# Shaping a minibinder against the antitoxin HicB

The starting design was an 81-residue minibinder that met its target with three helices and a loop. That target was the antitoxin HicB from Anaerobiospirillum thomasii, possibly just one domain of it.

Target sequence: MGLLKHTNKNMDISDYLTYPAIIKENDGVFLVEIKNDGSCSKCFDTFYTEGVSLENAIAMAQDCILTMVDGLIKEREMVPGGKVDLQNKTHLITLKYHQAIKIMLRNLMIQERYRPVDICKKLNISSQKLNQILDLYKSTNIDDLAMCFDCINKPLKIGC

Starting design: SREEEIEEILKFAEKAAKGYKGDFEIKDKEAVLERLKKRKKRWEEVPDEEDRFKIIQHFLIKAFKNFSREELREILKELFE

Backbone model:
């Protein structure tokens, strides 16, 4: 019984900053398989996309992660991280820091059973304002994000 | 069933498409079908048939920019004939 899974109390931003991807060229198309850690039992362990060049395929992989993650968030599902040990040569697909932090915050909200409306009440802000703060497609003031982390009793820690 | 699988993937993709701000340049139903047929070739490389819908999810999310759920349902039904 000592093998119970830990809660996700120890989430780290590094879990969501990079996702490994296998990119292979086939007939002028660059096929992309983006791997995740499989930690969400209701989601896919691989995200698929493609590009017309290596550079485009990497950009499409970033876009794919964001769109699939946004879909998981809308379904209120935990977003899987990118720490996966692969045997094959891989590319590392990186997200922006604010995106990784927002993913981590959304996962912590689910884990700690905080709904967006609970954050709005505690911070006395509109749902529109909270949606702006958490929007994966817009940069956000770090202090606003820190307030959301404080609100769920999971203060944001920044290490170096 | 195939029809249930199509509805499940469309449901997910439609929800994910809300707030997606990228563009999708294909305006022609037949062109969408042709692009999906190219991705279908990669389906044959995927051993689990349930996973084949995963290959088209990102494409479908983008396709909701120009096409309705009904239009995409019709396209998917034709693809799987």

From the binder's first helix, Phe12 lay against the target's Met68, Gly71 and Glu75, and the following loop placed Tyr20 on HicB's Asp63 and Thr67. From the second helix, Arg39 formed a salt bridge with the target's Glu50. The third helix brought Lys54 and Ile55 against HicB's Tyr48, while His58 hydrogen-bonded to the target's Thr49 and Asp63.

Every structure and verdict on binding here came from computation, and none was tested at the bench. Each design was built on, and compared with, the best so far, which we will call the incumbent.

## 1. Arg42Phe

We began in the binder's second helix, where Arg42 rested on the target's Leu31. With phenylalanine there, computed binding went up, and this design became the incumbent. The ring kept Leu31 and also reached HicB's Asn26. Shedding a charge that had no steady partner may have helped beside the leucine.

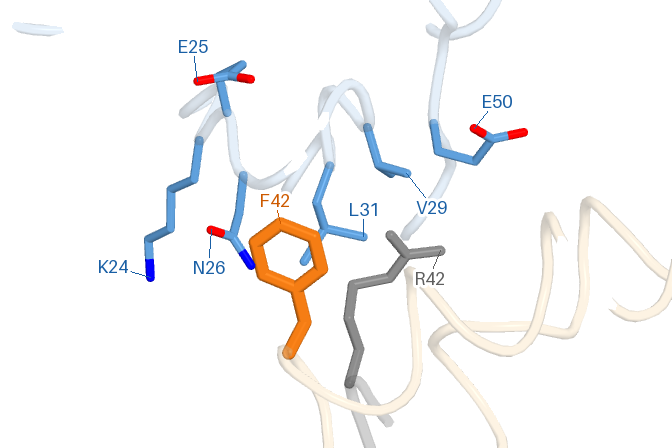
Arg42Phe near the target's Asn26 and Leu31, with the old side chain gray, the new one orange and target residues blue. Each close-up shows one of several predicted models, with close polar atoms joined by dashes; the description keeps to bonds found in a majority of the models.

## 2. Arg39Glu

One turn away, the binder's Arg39 was paired with the target's Glu50. Reversing its charge was predicted to diminish binding sharply, and the incumbent stayed. No reliable pose emerged, presumably because an attraction had become a repulsion between two acids.

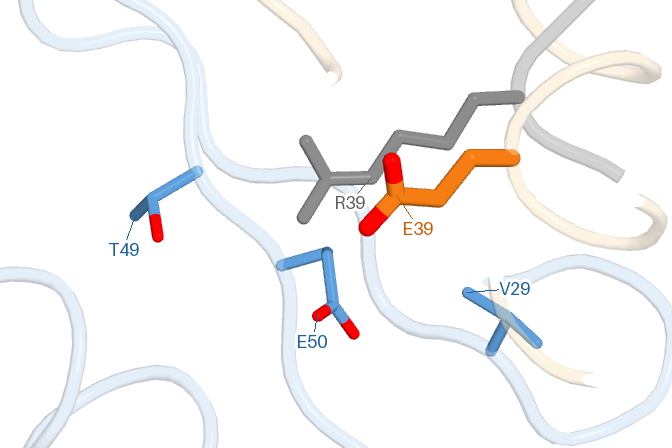
Arg39Glu with the target's Val29, Thr49 and Glu50.

## 3. Phe42Tyr

Next, a hydroxyl was added to the binder's Phe42, which touched the target's Asn26 and Leu31. Predicted affinity was essentially unchanged, so phenylalanine remained. Tyrosine held Leu31 but not Asn26, suggesting that the asparagine contact counted for little.

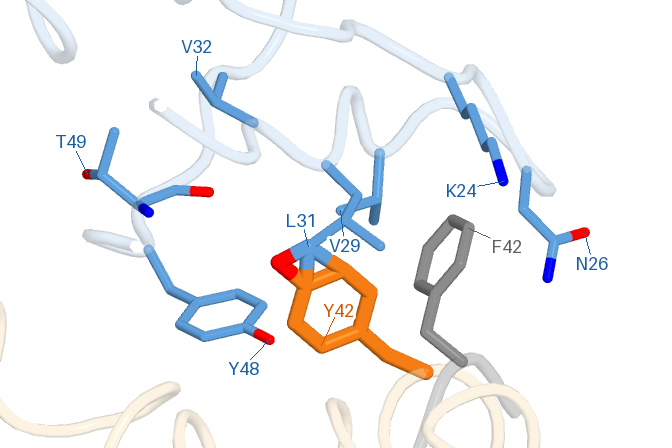
Phe42Tyr beside the target's Asn26, Val29 and Leu31.

## 4. Lys21Met, Lys38Leu and Phe42Tyr

In the incumbent, Lys21 grazed the target's Tyr137, Lys38 leaned on its Val29, and Phe42 covered its Asn26 and Leu31. The triple mutant came out behind in the prediction and was dropped.

Met21 settled onto Tyr137, and Tyr42 added a hydrogen bond to the backbone of Asn26, but Leu38 scarcely reached Val29. Tyrosine alone had been neutral, so suspicion fell on the lysine replacements. Losing positive charge against an acidic surface could have been costly, though neither was tested alone.

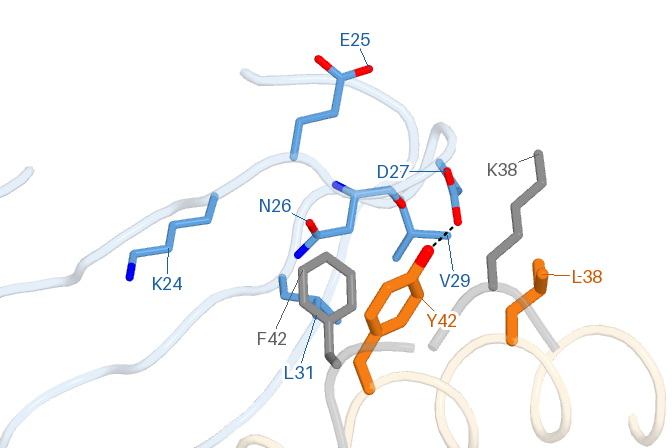
Phe42Tyr and Lys38Leu near the target's Asn26, Val29 and Leu31.

## 5. Glu50Lys

The binder had a Glu50 of its own, in the third helix, lying against the target's Phe44. Changing it to lysine left computed binding about level, and the incumbent stood. The lysine found no lasting partner, so the original contact was probably dispensable.

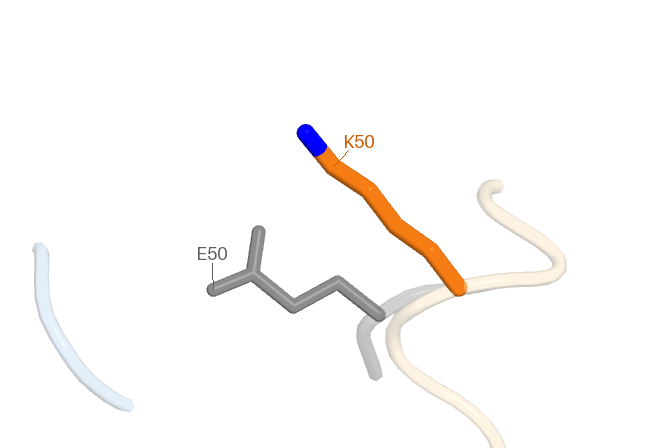
The binder's Glu50Lys, with the old binder laid onto the new pose and no target residue near enough to draw.

## 6. Phe42Tyr and His58Asn

Here the tyrosine substitution, over the target's Asn26 and Leu31, was paired with a mutation at the heart of the site. The binder's His58 hydrogen-bonded to HicB's Thr49 and Asp63 and nestled against its Cys64 and Thr67. Predicted affinity was far lower, and the pair was discarded.

The complex no longer had a dependable pose. Because Phe42Tyr alone had been harmless, His58Asn was the likely cause. Asparagine can form hydrogen bonds too, but it may have been too short to bridge both partners and fill the ring's space.

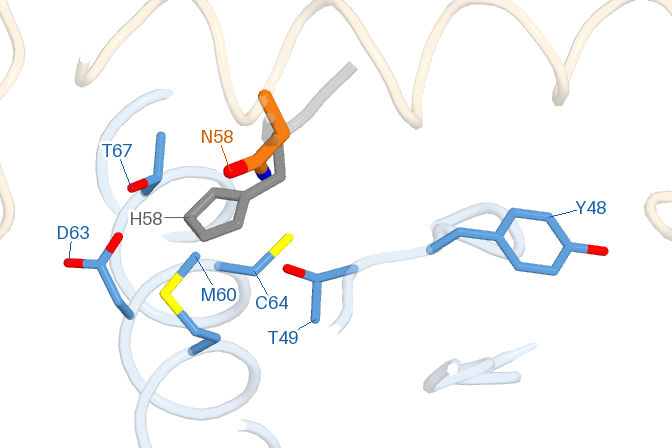
His58Asn among the target's Thr49, Asp63, Cys64 and Thr67.

## 7. Phe42Gln

This design exchanged the binder's ring on HicB's Asn26 and Leu31 for a flexible, neutral amide. It came out ahead in the prediction and took over as incumbent.

Gln42 touched only Leu31. Elsewhere, the binder's Arg39 also reached that leucine, and its Gly19 backbone gained a hydrogen bond to the target's Lys74. Position 42 evidently did not need an aromatic ring, and the benefit may have come from small adjustments across the interface.

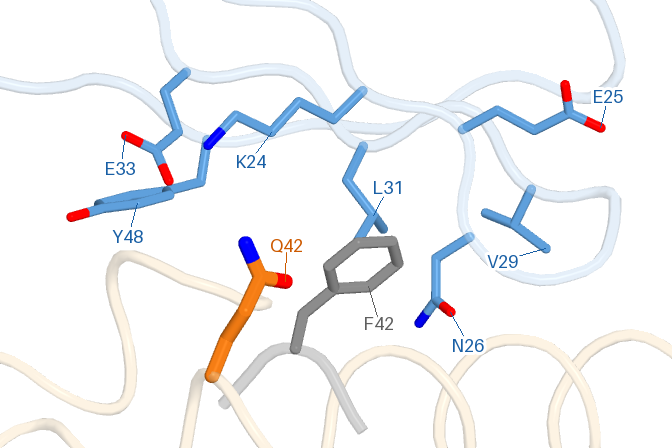
Phe42Gln with the target's Asn26, Val29 and Leu31.

## 8. Arg35Lys, Gln42Arg and Asp51Gln

Before these mutations, the binder's Arg35 only brushed the target's Glu50 and Val52, Gln42 sat on its Leu31, and Asp51 lay against its Phe44. Together they were predicted to boost binding, and all three were carried forward.

The binder shifted. Lys35 had no steady contact and Gln51 stayed on Phe44, while Arg42 now touched HicB's Val29 and formed a salt bridge with its Glu50. The binder's Phe12 settled onto the target's Met68, Gly71 and Leu72, although the Gly19 hydrogen bond was lost. Arginine thus had a charged partner it had lacked at the start, but no single mutation could claim the gain.

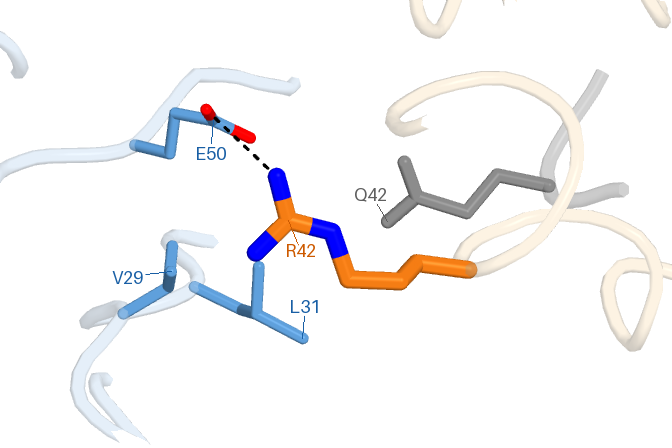
Gln42Arg near the target's Val29, Leu31 and Glu50, with the old binder laid onto the new pose.

## 9. Phe12Ile

The binder's Phe12 now spanned Met68, Gly71, Leu72 and Glu75 on a target helix. With isoleucine in its place, computed binding went down steeply, so phenylalanine was kept.

Ile12 made no persistent contact, and the binder's Arg42 traded the target's Glu50 for Glu33. Glycine leaves an open patch on a helix, and a broad ring probably covered it in a way that a shorter, branched side chain could not.

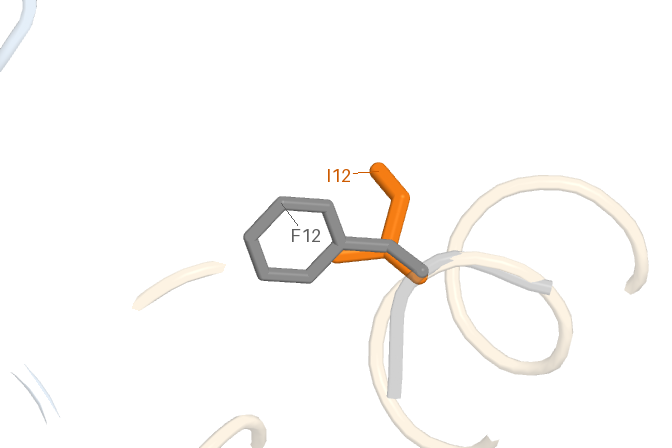
Phe12Ile, with the old binder laid onto the new pose and no target residue within drawing range.

## 10. Phe12His, Ala16Arg and Gln57Met

These binder mutations all faced that same target helix: Phe12 covered Met68, Gly71, Leu72 and Glu75, Ala16 hovered near Thr67, Asp70 and Gly71, and Gln57 touched Met68. The design came out far behind in the prediction and went no further.

Arg16 reached HicB's Gly71 and paired with its Glu75, and Met57 kept Met68, but His12 lost hold of the target. The binder's Arg42 again switched to the target's Glu33. Losing phenylalanine plausibly outweighed the new salt bridge, though the bulky Arg16 could also have pushed the helices apart.

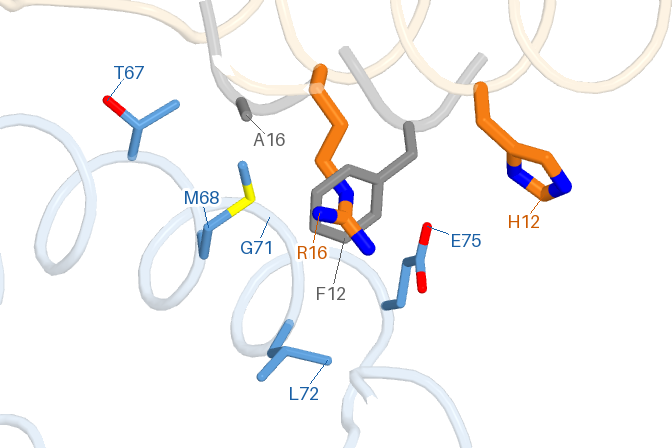
Ala16Arg and Phe12His facing the target's Met68, Gly71, Leu72 and Glu75.

## 11. Lys54Leu

In the binder's third helix, Lys54 stretched along the target's Phe44 and Tyr48. Predicted affinity was much lower with leucine, and the incumbent held. The design had no trustworthy pose. A hydrophobic residue might seem natural beside aromatic rings, but this spot may have needed a slender side chain with a polar tip.

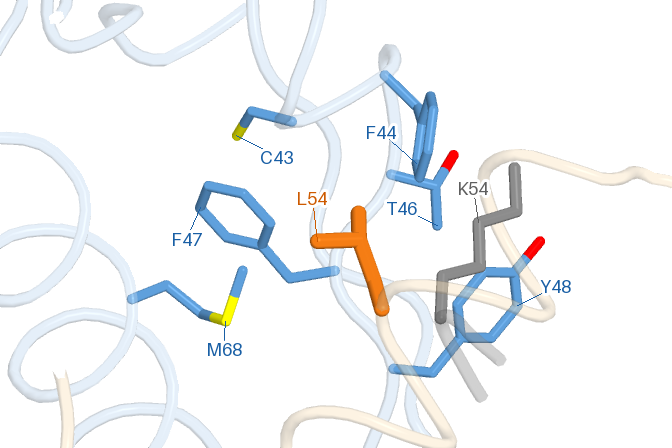
Lys54Leu near the target's Phe44 and Tyr48, with the variant laid onto the earlier design's pose.

## 12. Lys54Gln and Ile55Ala

The binder's Lys54, on HicB's Phe44 and Tyr48, was now changed along with Ile55, which also touched Tyr48. Computed binding went up, making this the new incumbent.

Gln54 retained Phe44, and Ala55 still reached Tyr48. Glutamine fitted the idea of a slender, polar-tipped residue and showed that a charge was not essential there. Alanine may have given the tyrosine more room, but the two effects were never separated.

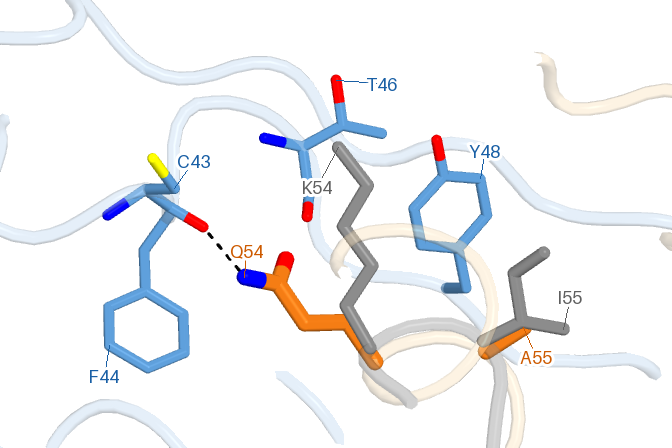
Lys54Gln and Ile55Ala against the target's Phe44 and Tyr48.

## 13. Arg39Ser

We returned to the binder's Arg39, still paired with the target's Glu50. Serine was predicted to diminish binding greatly and was not adopted.

It could hardly reach Glu50. Far away, the binder's Lys15 and Lys18 lost their backbone hydrogen bonds to HicB's Lys74, and new contacts from the binder's Phe24 did not compensate. Even without any repulsion, removing the salt bridge apparently unsettled the wider interface.

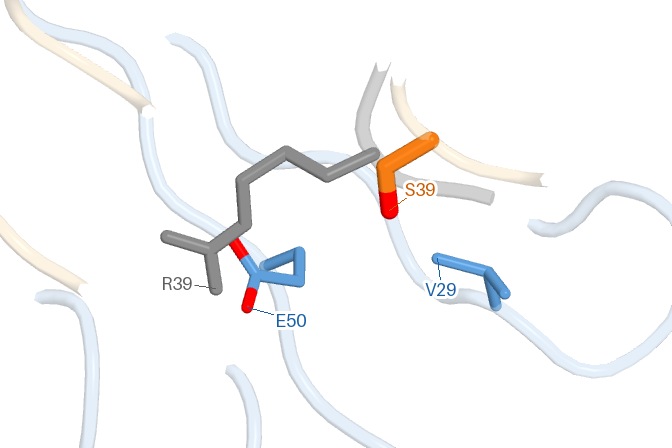
Arg39Ser near the target's Val29 and Glu50, with the old binder laid onto the new pose.

## 14. Lys15Ile

The binder's Lys15 lay against the target's Lys74 and Glu75, with a backbone hydrogen bond to the former and a salt bridge to the latter. Isoleucine made no real difference to predicted affinity, so lysine stayed. Ile15 touched both residues without either polar interaction. Salt bridges at an exposed edge often contribute little, which may have been the case here.

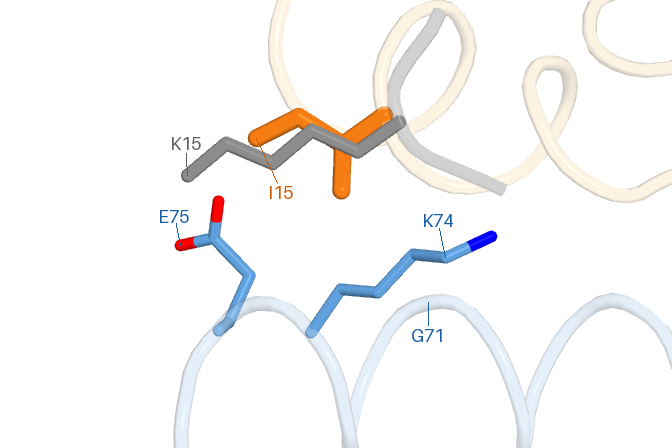
Lys15Ile beside the target's Gly71, Lys74 and Glu75.

## 15. Gly19Ser and Arg39Ser

The binder's Gly19, in the loop, just skimmed the target's Tyr137, while Arg39 held its Glu50. With serine at both positions, computed binding went down by a wide margin, and the incumbent remained.

Ser19 hydrogen-bonded to HicB's Lys74, but Ser39 made only glancing contact. The pose moved, and the binder's Phe12 left the target's Met68, Gly71 and Leu72. The new hydrogen bond evidently could not make up for the missing arginine.

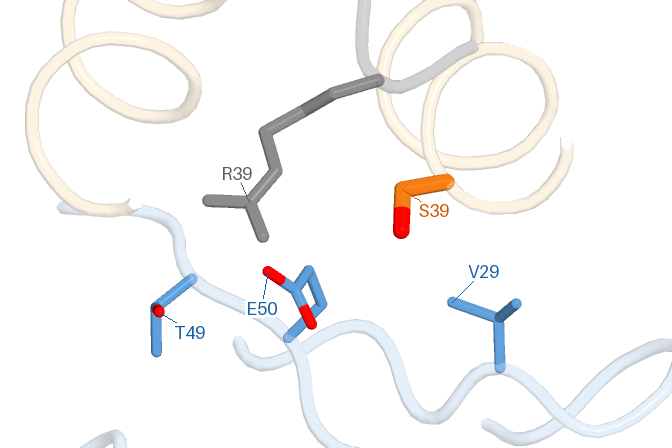
Arg39Ser with the target's Val29, Thr49 and Glu50.

## 16. Lys15Ile, Arg39Ser and Gln57Met

This design altered every binder helix, replacing Lys15 on the target's Lys74 and Glu75, Arg39 on its Glu50, and Gln57 on its Met68. It fell far behind in the prediction and was set aside.

The binder slid, leaving Ile15 and Met57 without stable contacts and Ser39 barely at HicB's Val29. The binder's Phe12 again came off its patch. Arg39Ser alone had been very damaging, so it was probably enough to explain the result.

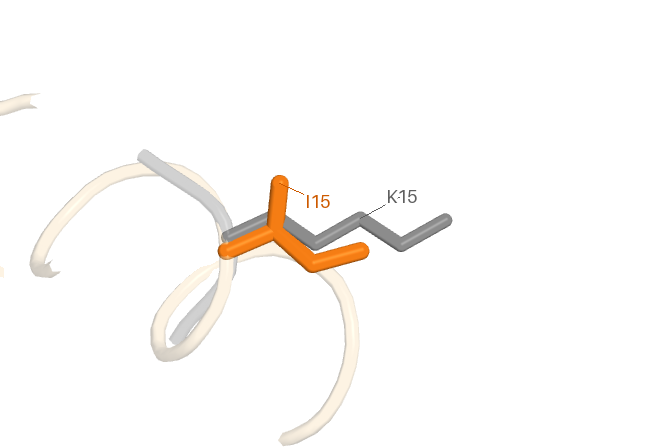
Lys15Ile, with the old binder laid onto the new pose and no target residue close enough to show.

## What this target wants

The best design overall was design 12, with a confidently modelled interface and a predicted affinity far higher than at the start.

Final design: SREEEIEEILKFAEKAAKGYKGDFEIKDKEAVLEKLKKRKKRWEEVPDEEQRFQAIQHFLIKAFKNFSREELREILKELFE

It carried Arg35Lys, Asp51Gln, Lys54Gln and Ile55Ala, while position 42 had come full circle to arginine.

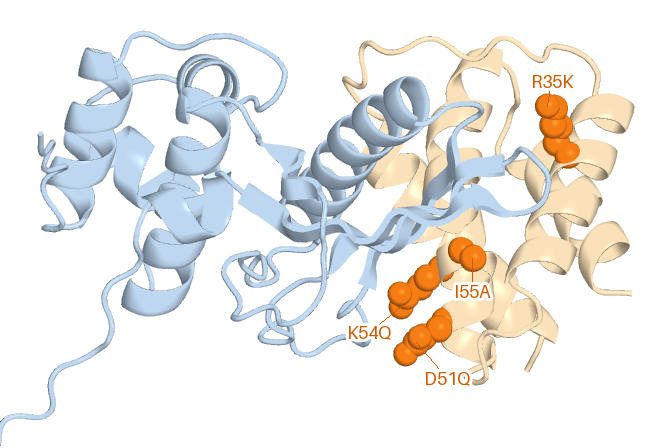
The whole final complex, with the target pale blue, the binder pale orange and the side chains that differ from the start as orange spheres.

The predictions favored three binder anchors: the long, positive Arg39 for the target's Glu50, His58 between the target's Thr49 and Asp63, and the broad, nonpolar ring of Phe12 over the target's Met68, Gly71 and Leu72. The binder's Tyr20, on HicB's Asp63 and Thr67, and Trp43, on its Leu31, Glu33 and Tyr48, also supported the final interface but were never varied.

Near the target's Phe44 and Tyr48, the predictions favored a slender, polar residue at binder position 54, with glutamine doing best alongside a small Ala55. Binder positions 15, 42 and 50 were more forgiving, and the best arrangement let Arg42 join Arg39 on the target's Glu50.

They disfavored an acidic or short residue at binder position 39, leucine at 54, isoleucine at 12 and, with less direct evidence, histidine at 12 and asparagine at 58. In these models, new contacts elsewhere never made up for a lost anchor.